Editing a nanobody against a Eubacteriales protein-tyrosine-phosphatase

The target is a protein-tyrosine-phosphatase from Eubacteriales, possibly a single domain of it: MTGYWDIHNHILPGVDDGSGCMRETMEMLEEEYRQGVRHIVFTPHYRRGMFAIPREEIQTVYARVCEMAADRFPEMEFYLGCEYYIHSDASVERLRGNPKYYMAGSRTVLMEFAYEASYAWIMQTVSEVRQMGLQPVVAHAERYECLYKGRDRVAELKTQGAYIQINCESILGKCGRKAKHFCMKLLKEDQIDLMASDAHDTEYRIVNIREAAELISRKFGQEKVETIFIHIPKKIILT

The starting binder is a nanobody, numbered sequentially along its chain: EVQLVESGGGLVQAGGSLRLSCVASGIIIDDSYLAWYRQPPGNERDWVATIFDDFIMYADSVKGRFTVSRDNAKNTLYLQMNSLEPEDTATYYCWDALHKIWGQGTLVTVSS

Computed backbone of the complex, before any changes:
Amino acid sequence: MTGYWDIHNHILPGVDDGSGCMRETMEMLEEEYRQGVRHIVFTPHYRRGMFAIPREEIQTVYARVCEMAADRFPEMEFYLGCEYYIHSDASVERLRGNPKYYMAGSRTVLMEFAYEASYAWIMQTVSEVRQMGLQPVVAHAERYECLYKGRDRVAELKTQGAYIQINCESILGKCGRKAKHFCMKLLKEDQIDLMASDAHDTEYRIVNIREAAELISRKFGQEKVETIFIHIPKKIILT
Amino acid sequence: EVQLVESGGGLVQAGGSLRLSCVASGIIIDDSYLAWYRQPPGNERDWVATIFDDFIMYADSVKGRFTVSRDNAKNTLYLQMNSLEPEDTATYYCWDALHKIWGQGTLVTVSS
Repeated sequence: MTGYWDIHNHILPGVDDGSGCMRETMEMLEEEYRQGVRHIVFTPHYRRGMFAIPREEIQTVYARVCEMAADRFPEMEFYLGCEYYIHSDASVERLRGNPKYYMAGSRTVLMEFAYEASYAWIMQTVSEVRQMGLQPVVAHAERYECLYKGRDRVAELKTQGAYIQINCESILGKCGRKAKHFCMKLLKEDQIDLMASDAHDTEYRIVNIREAAELISRKFGQEKVETIFIHIPKKIILT
Repeated sequence: EVQLVESGGGLVQAGGSLRLSCVASGIIIDDSYLAWYRQPPGNERDWVATIFDDFIMYADSVKGRFTVSRDNAKNTLYLQMNSLEPEDTATYYCWDALHKIWGQGTLVTVSS
């Protein structure tokens, strides 16, 4: 099957802890294409104090990748997004009226927190971002320690208007049995909106969309695959 | 074994120049995106410049004053810093994006 979206990855070269060269970027794009991905939202980190190349310069890198990729992947569509790190009230406020931090031309924000962030902080942030008229997406929800506590914290975030994204590597067992079990539980409870590669390289944290989609198809059916990998991504990026 | 080592930092007066070096060992930097970052005292680490192939980007605060370059034969990344200002005072780090390693940093102090 083709037409998958990958809405969370680190394929742009040299701008964060993902791809480190143009060759690696092209190899990752070829793997995405081979696996049936046809829509890629590049989401380099934006995190003051670590990866904070100005978004204008990120646009330049993005344009060079698109130029090099155009003839090689004729059915691939590219978008520029951001994995936006939330660490303070100032970082939340910076999102107000600043579309350069949003996912492509949408009002969607892919939000990353510290692994040890409190549940109260995550919930407060979701609420504040919603009040700005934005659509929050909680990136790789299975990484936040606080979401493993209590029975219904992910459901509560969804009730506040967050979309929940998990990494394909987690459902495939690459991040340990605890993370896999948590993700499978959330899928069974219909609490997962999005899955993405979060790919960083060609060796360790790889593009793995097809393997994840096949697992979801076997466990939950093809309709779930289409919802998570096609319909919801299209809704939050294009509408 | 695998490391980046910065050198060339020190105390300099405003308007002066310094040249920083970042020597790689245990890896070959030829294909890497390489960058300089700096961390002013008591502040967050900021991006300074990136180089790969013939493509170079600079932070606005250093454009026209700093020049990044590389010598693949010596496995070394350079930062030429001219017209230094007190706000350039920081620990300067090199970063190899392909191999995912930071140097340990070299301190530059610009006195007024």

All structures and binding effects described here are computed, and none is measured.

Problem: The binder's Tyr33, in CDR1, lies against the target's loop residues Pro13, Gly14, Gly20 and Cys21, and its backbone hydrogen-bonds to that of Gly20. What does Tyr33Leu do?

Solution: The edit is predicted to be very harmful. The design has no reliably modelled placement on the target, so there are no new contacts to inspect. Branched leucine may fit this stretch of backbone less well than a flat ring.

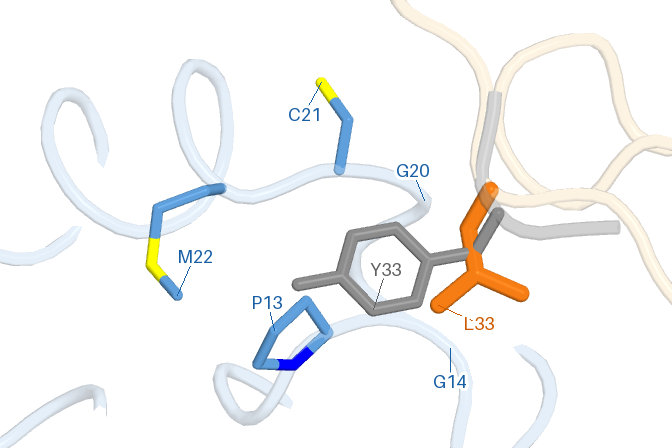
Tyr33Leu beside the target's Pro13, Gly14 and Gly20 to Met22, with the old side chain gray, the new one orange and target residues blue. Only one of the repeated predictions is pictured each time, with dashes for its possible hydrogen bonds; a bond that most other predictions lack is treated as absent in the text.

Problem: Next door in CDR1, the binder's Ser32 only grazes the target's Gly20. How does Ser32Asn compare with the running best, still the starting nanobody?

Solution: It underperforms in silico and is dropped. Asparagine makes the same faint contact, so the contacts do not explain the loss.

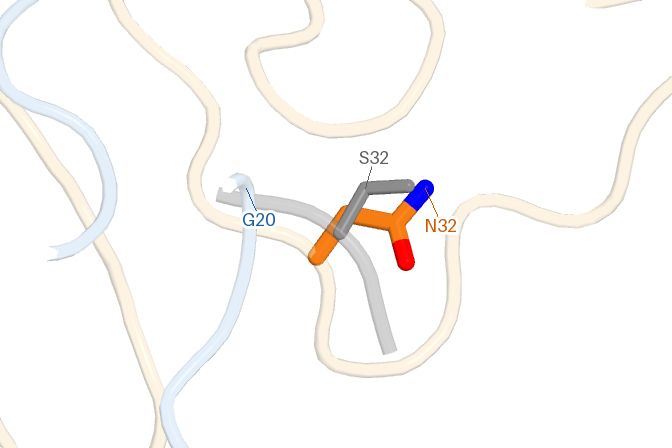
Ser32Asn near the target's Gly20.

Problem: In CDR3, the binder's Leu98 rests on the target's Gly20. What follows from Leu98Asp?

Solution: Binding is predicted to weaken greatly, and no dependable complex emerges. Aspartate removes a nonpolar surface and brings a negative charge toward a target loop that already carries Asp16 and Asp17. Either could be responsible.

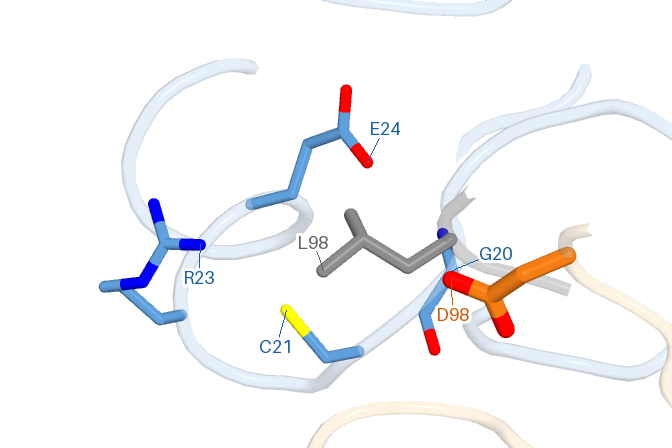
Leu98Asp with the target's Gly20, Cys21, Arg23 and Glu24.

Problem: The binder's Phe55, in CDR2, sits against Thr60, Val61 and Arg64 on a target helix. What is the effect of Phe55Ala?

Solution: This design is expected to be a much stronger binder and becomes the running best. Alanine keeps no consistent contact of its own. However, the binder's Phe52 now meets the target's Val61, and Tyr33 reaches the target's Met22 and hydrogen-bonds to its backbone. The bulky ring may have kept neighboring residues from settling onto the target.

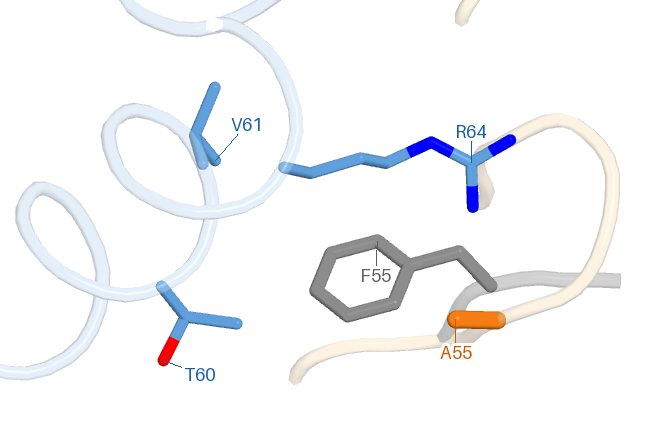
Phe55Ala facing the target's Thr60, Val61 and Arg64.

Problem: The binder's Tyr33 now covers the target's Pro13, Gly14 and Gly20 to Met22, while Asp54 in CDR2 forms a salt bridge with the target's Arg64. How does Tyr33Trp + Asp54Gly fare?

Solution: The pair is predicted to be strongly deleterious, leaving the binding geometry uncertain. Tryptophan may be too large, while glycine removes a charge pair and could loosen CDR2. The design cannot tell these causes apart.

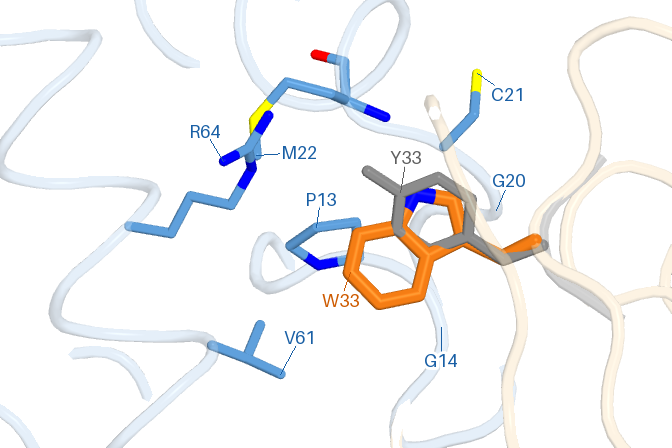
Tyr33Trp with the target's Pro13, Gly14, Gly20 to Met22, Val61 and Arg64.

Problem: In the running best, Tyr33 hydrogen-bonds to the target's backbone at both Gly20 and Met22. What happens when Tyr33Phe removes its hydroxyl?

Solution: The edit is predicted to be neutral, and tyrosine stays. Phenylalanine keeps the contacts with Pro13, Gly14, Gly20 and Cys21, including the backbone bond, but lets go of Met22. Elsewhere, the binder's Lys63 gains a salt bridge to the target's Glu57. The hydroxyl appears dispensable.

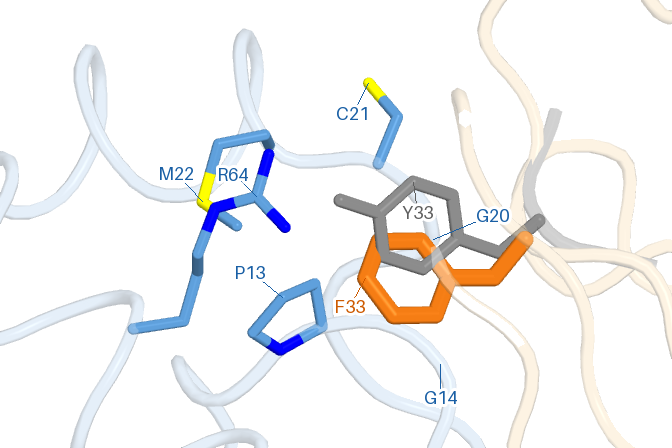
Tyr33Phe among the target's Pro13, Gly14, Gly20 to Met22 and Arg64.

Problem: The binder's Ala97, in CDR3, nestles against the target's Gly20. What does Ala97His do?

Solution: A much weaker binder is expected, with no trustworthy docking arrangement. Glycine has no side chain, so alanine lies close to the target's backbone, probably with too little room for an imidazole ring.

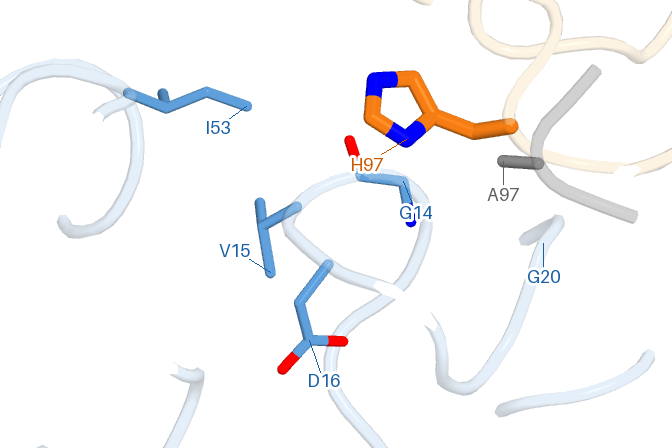
Ala97His near the target's Gly14, Val15, Asp16, Gly20 and Ile53.

Problem: In CDR1 of the running best, Asp31 brushes the target's Gly20, Cys21 and Arg23, and Tyr33 retains its contacts from Pro13 to Met22. How does Asp31Glu + Tyr33Ser compare?

Solution: Together the edits are predicted to be harmless, but they bring no clear gain and are not kept. Glu31 forms a salt bridge with Arg23. Ser33 gives up the ring's packing, yet preserves the backbone bond to Gly20 and adds a side-chain hydrogen bond to that residue's backbone. The binder's Met57 also reaches the target's Thr60. These gains may offset the missing ring, so an aromatic residue at 33 is not an absolute requirement.

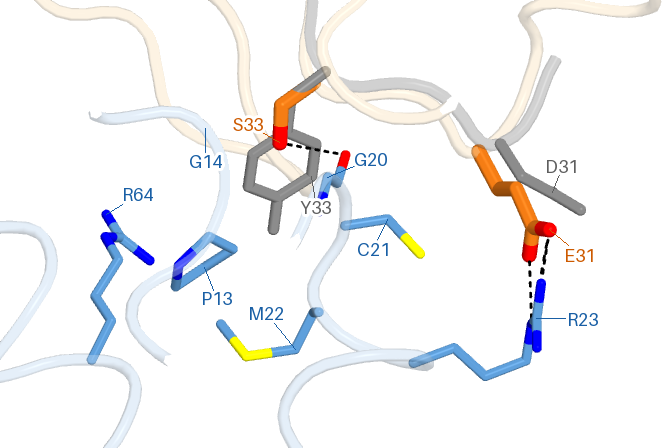
Asp31Glu + Tyr33Ser with the target's Pro13, Gly14, Gly20 to Arg23 and Arg64.

Problem: The binder's Ser32 still has only a glancing contact with the target's Gly20. What comes of Ser32Ile?

Solution: The edit is predicted to weaken binding substantially. Isoleucine merely skims Gly20 and Cys21, and the neighboring Tyr33 loses its packing and hydrogen bond with the target's Met22. Since asparagine also fares poorly, a small residue here may help CDR1 hold its shape.

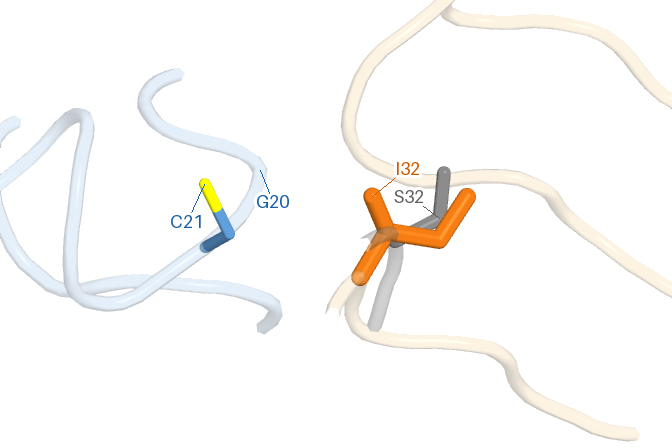
Ser32Ile beside the target's Gly20 and Cys21.

Problem: In CDR2, the binder's Phe52 leans on the target's Val61, and Asp53 lightly touches the target's Met22 and Arg64. What does Phe52Tyr + Asp53Glu do?

Solution: The pair is predicted to be beneficial and joins Ala55 in the running best. Tyr52 lies against the target's Cys21 and Met22 and hydrogen-bonds to the Met22 backbone, while Glu53 has no lasting contact. The binder's Lys63 pairs with the target's Glu57, though Tyr33 releases Met22 and Asp54 loses its bridge to Arg64. The new hydroxyl is a plausible contributor, but neither edit is tested alone.

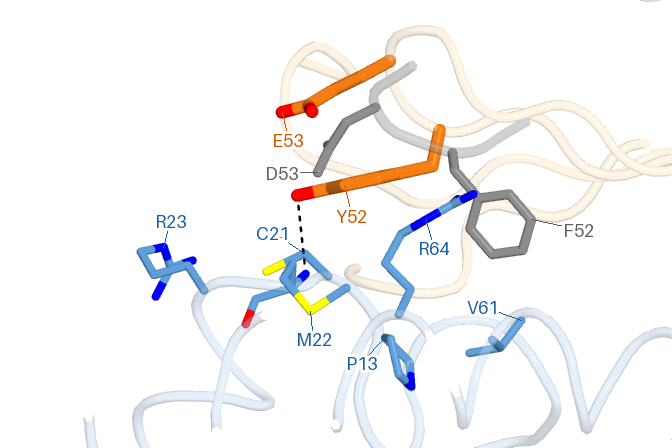
Phe52Tyr + Asp53Glu with the target's Pro13, Cys21 to Arg23, Val61 and Arg64.

Problem: The binder's Ala55 hardly reaches the target's Arg64. How does Ala55Leu fare?

Solution: This design outperforms the running best in silico and replaces it. Leucine rests against Arg64, whose long carbon stem offers a nonpolar surface. The binder's Asp54 regains its salt bridge to Arg64, Tyr37 meets the target's Phe51, and the binder's Asp60 no longer lies close to the like-charged Glu56 of the target. Leucine may fill space that alanine leaves empty without the crowding suspected for phenylalanine.

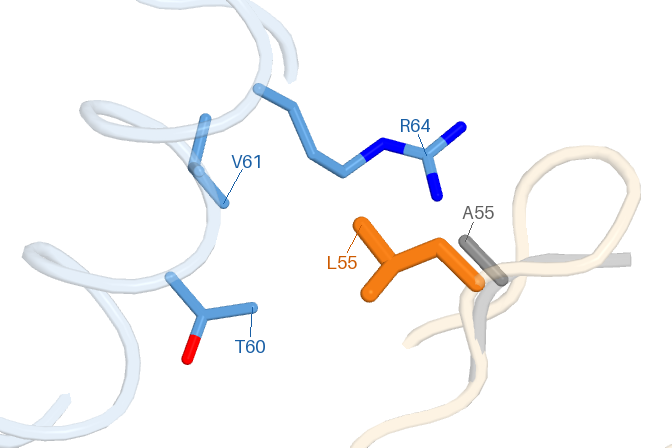
Ala55Leu facing the target's Thr60, Val61 and Arg64.

Problem: The binder's Ser32 is at the edge of the target's Gly20, and Leu55 now contacts the target's Arg64. What is the effect of Ser32His + Leu55Gln?

Solution: The combination is predicted to be highly deleterious, and its position on the target cannot be settled. Histidine fits the pattern of poorly tolerated larger residues at 32. Glutamine may also weaken the nonpolar contact at 55, but its share is unknown.

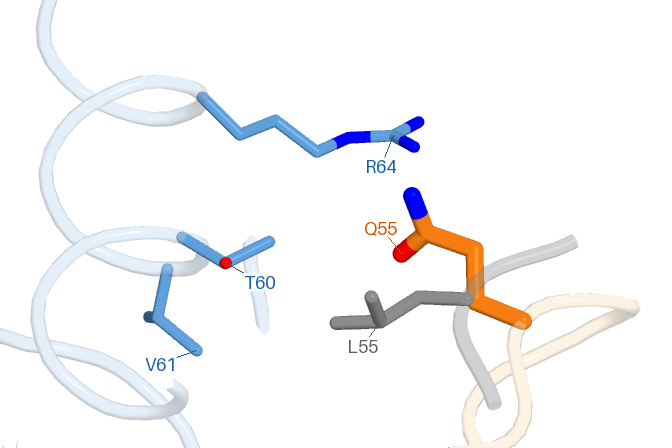
Leu55Gln near the target's Thr60, Val61 and Arg64.

Problem: With Tyr52, Glu53 and Leu55 in place, the binder's Tyr33 touches the target's Pro13, Gly14, Gly20 and Cys21 and keeps its backbone bond to Gly20. What does Tyr33Phe do in this setting?

Solution: Predicted binding is essentially unchanged, and the running best stands. Phenylalanine reproduces those contacts, again suggesting that the hydroxyl matters little. The binder's Tyr52 loses its contact with Cys21 and its bond to Met22, and Tyr37 parts from the target's Phe51, so these interactions may not be essential either.

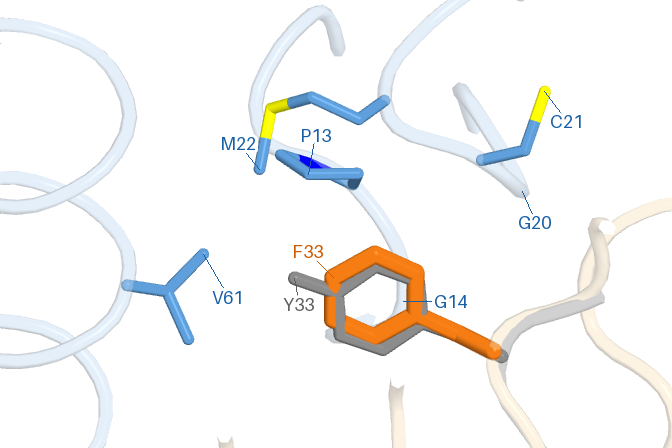
Tyr33Phe with the target's Pro13, Gly14, Gly20 to Met22 and Val61.

Problem: In CDR3, the binder's Ala97 just brushes the target's Gly14, Gly18 and Gly20, while Leu98 lies over Gly20 and Cys21. How does Ala97Asp + Leu98Tyr compare?

Solution: It underperforms badly in silico, yielding no credible bound arrangement. Aspartate brings negative charge toward the acidic loop, and tyrosine adds bulk near its backbone. Either could disrupt the fit, consistent with the earlier losses at both positions.

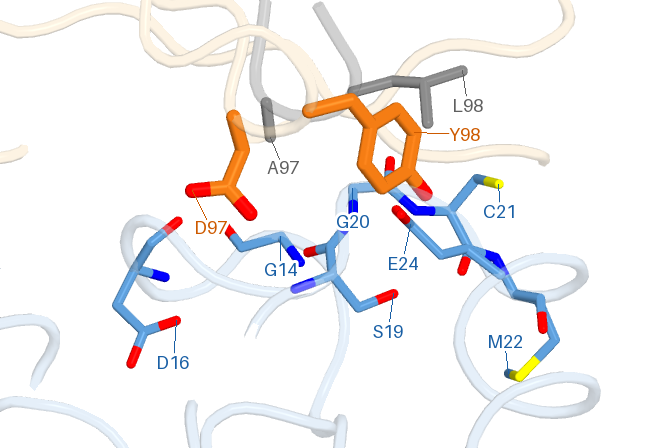
Ala97Asp + Leu98Tyr laid onto the earlier design's pose, with the target's Gly14, Asp16, Ser19 to Met22 and Glu24.

The overall best design carries Phe52Tyr + Asp53Glu + Phe55Leu. It is expected to be a much stronger binder than the start, and its interface is modelled with confidence.

Its sequence is: EVQLVESGGGLVQAGGSLRLSCVASGIIIDDSYLAWYRQPPGNERDWVATIYEDLIMYADSVKGRFTVSRDNAKNTLYLQMNSLEPEDTATYYCWDALHKIWGQGTLVTVSS

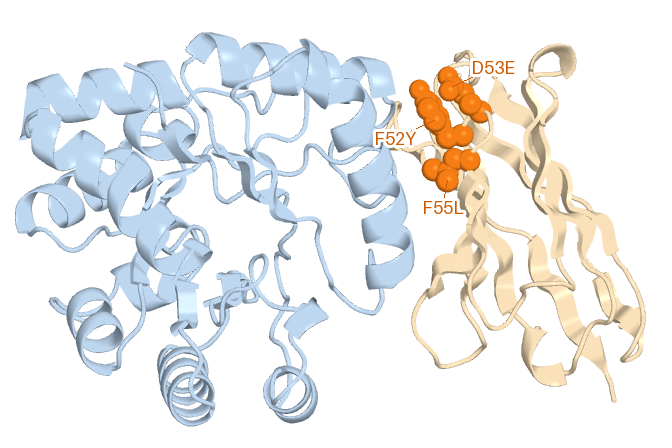
The whole final complex, with the target pale blue, the binder pale orange and side chains that differ from the start as orange spheres.

The predictions favor a close fit to the target's glycine-rich loop from Pro13 to Cys21. Binder position 33 bonds to the Gly20 backbone and accepts tyrosine or phenylalanine, or serine when accompanied by Glu31. Small Ser32 and Ala97 and nonpolar Leu98 are preferred over every replacement tried. An acidic residue at binder position 31 can pair with the target's Arg23.

In CDR2, the predictions favor Tyr52 together with Glu53, and a medium-sized nonpolar leucine at 55, with Asp54 beside it to meet the target's Arg64. Several unedited binder residues complete the modelled interface. Tyr37, Trp95 and Trp102 gather around the target's Phe51, Trp47 covers Ile53 and Pro54, Met57 meets Val61, Lys63 pairs with Glu57, and Lys100 bonds to the Gly18 backbone.

The predictions disfavor larger residues at binder positions 32 and 97, leucine at 33, aspartate at 98 and phenylalanine at 55. Trp33, Gly54, Gln55, Asp97 and Tyr98 also warrant caution, although each appears only alongside another edit.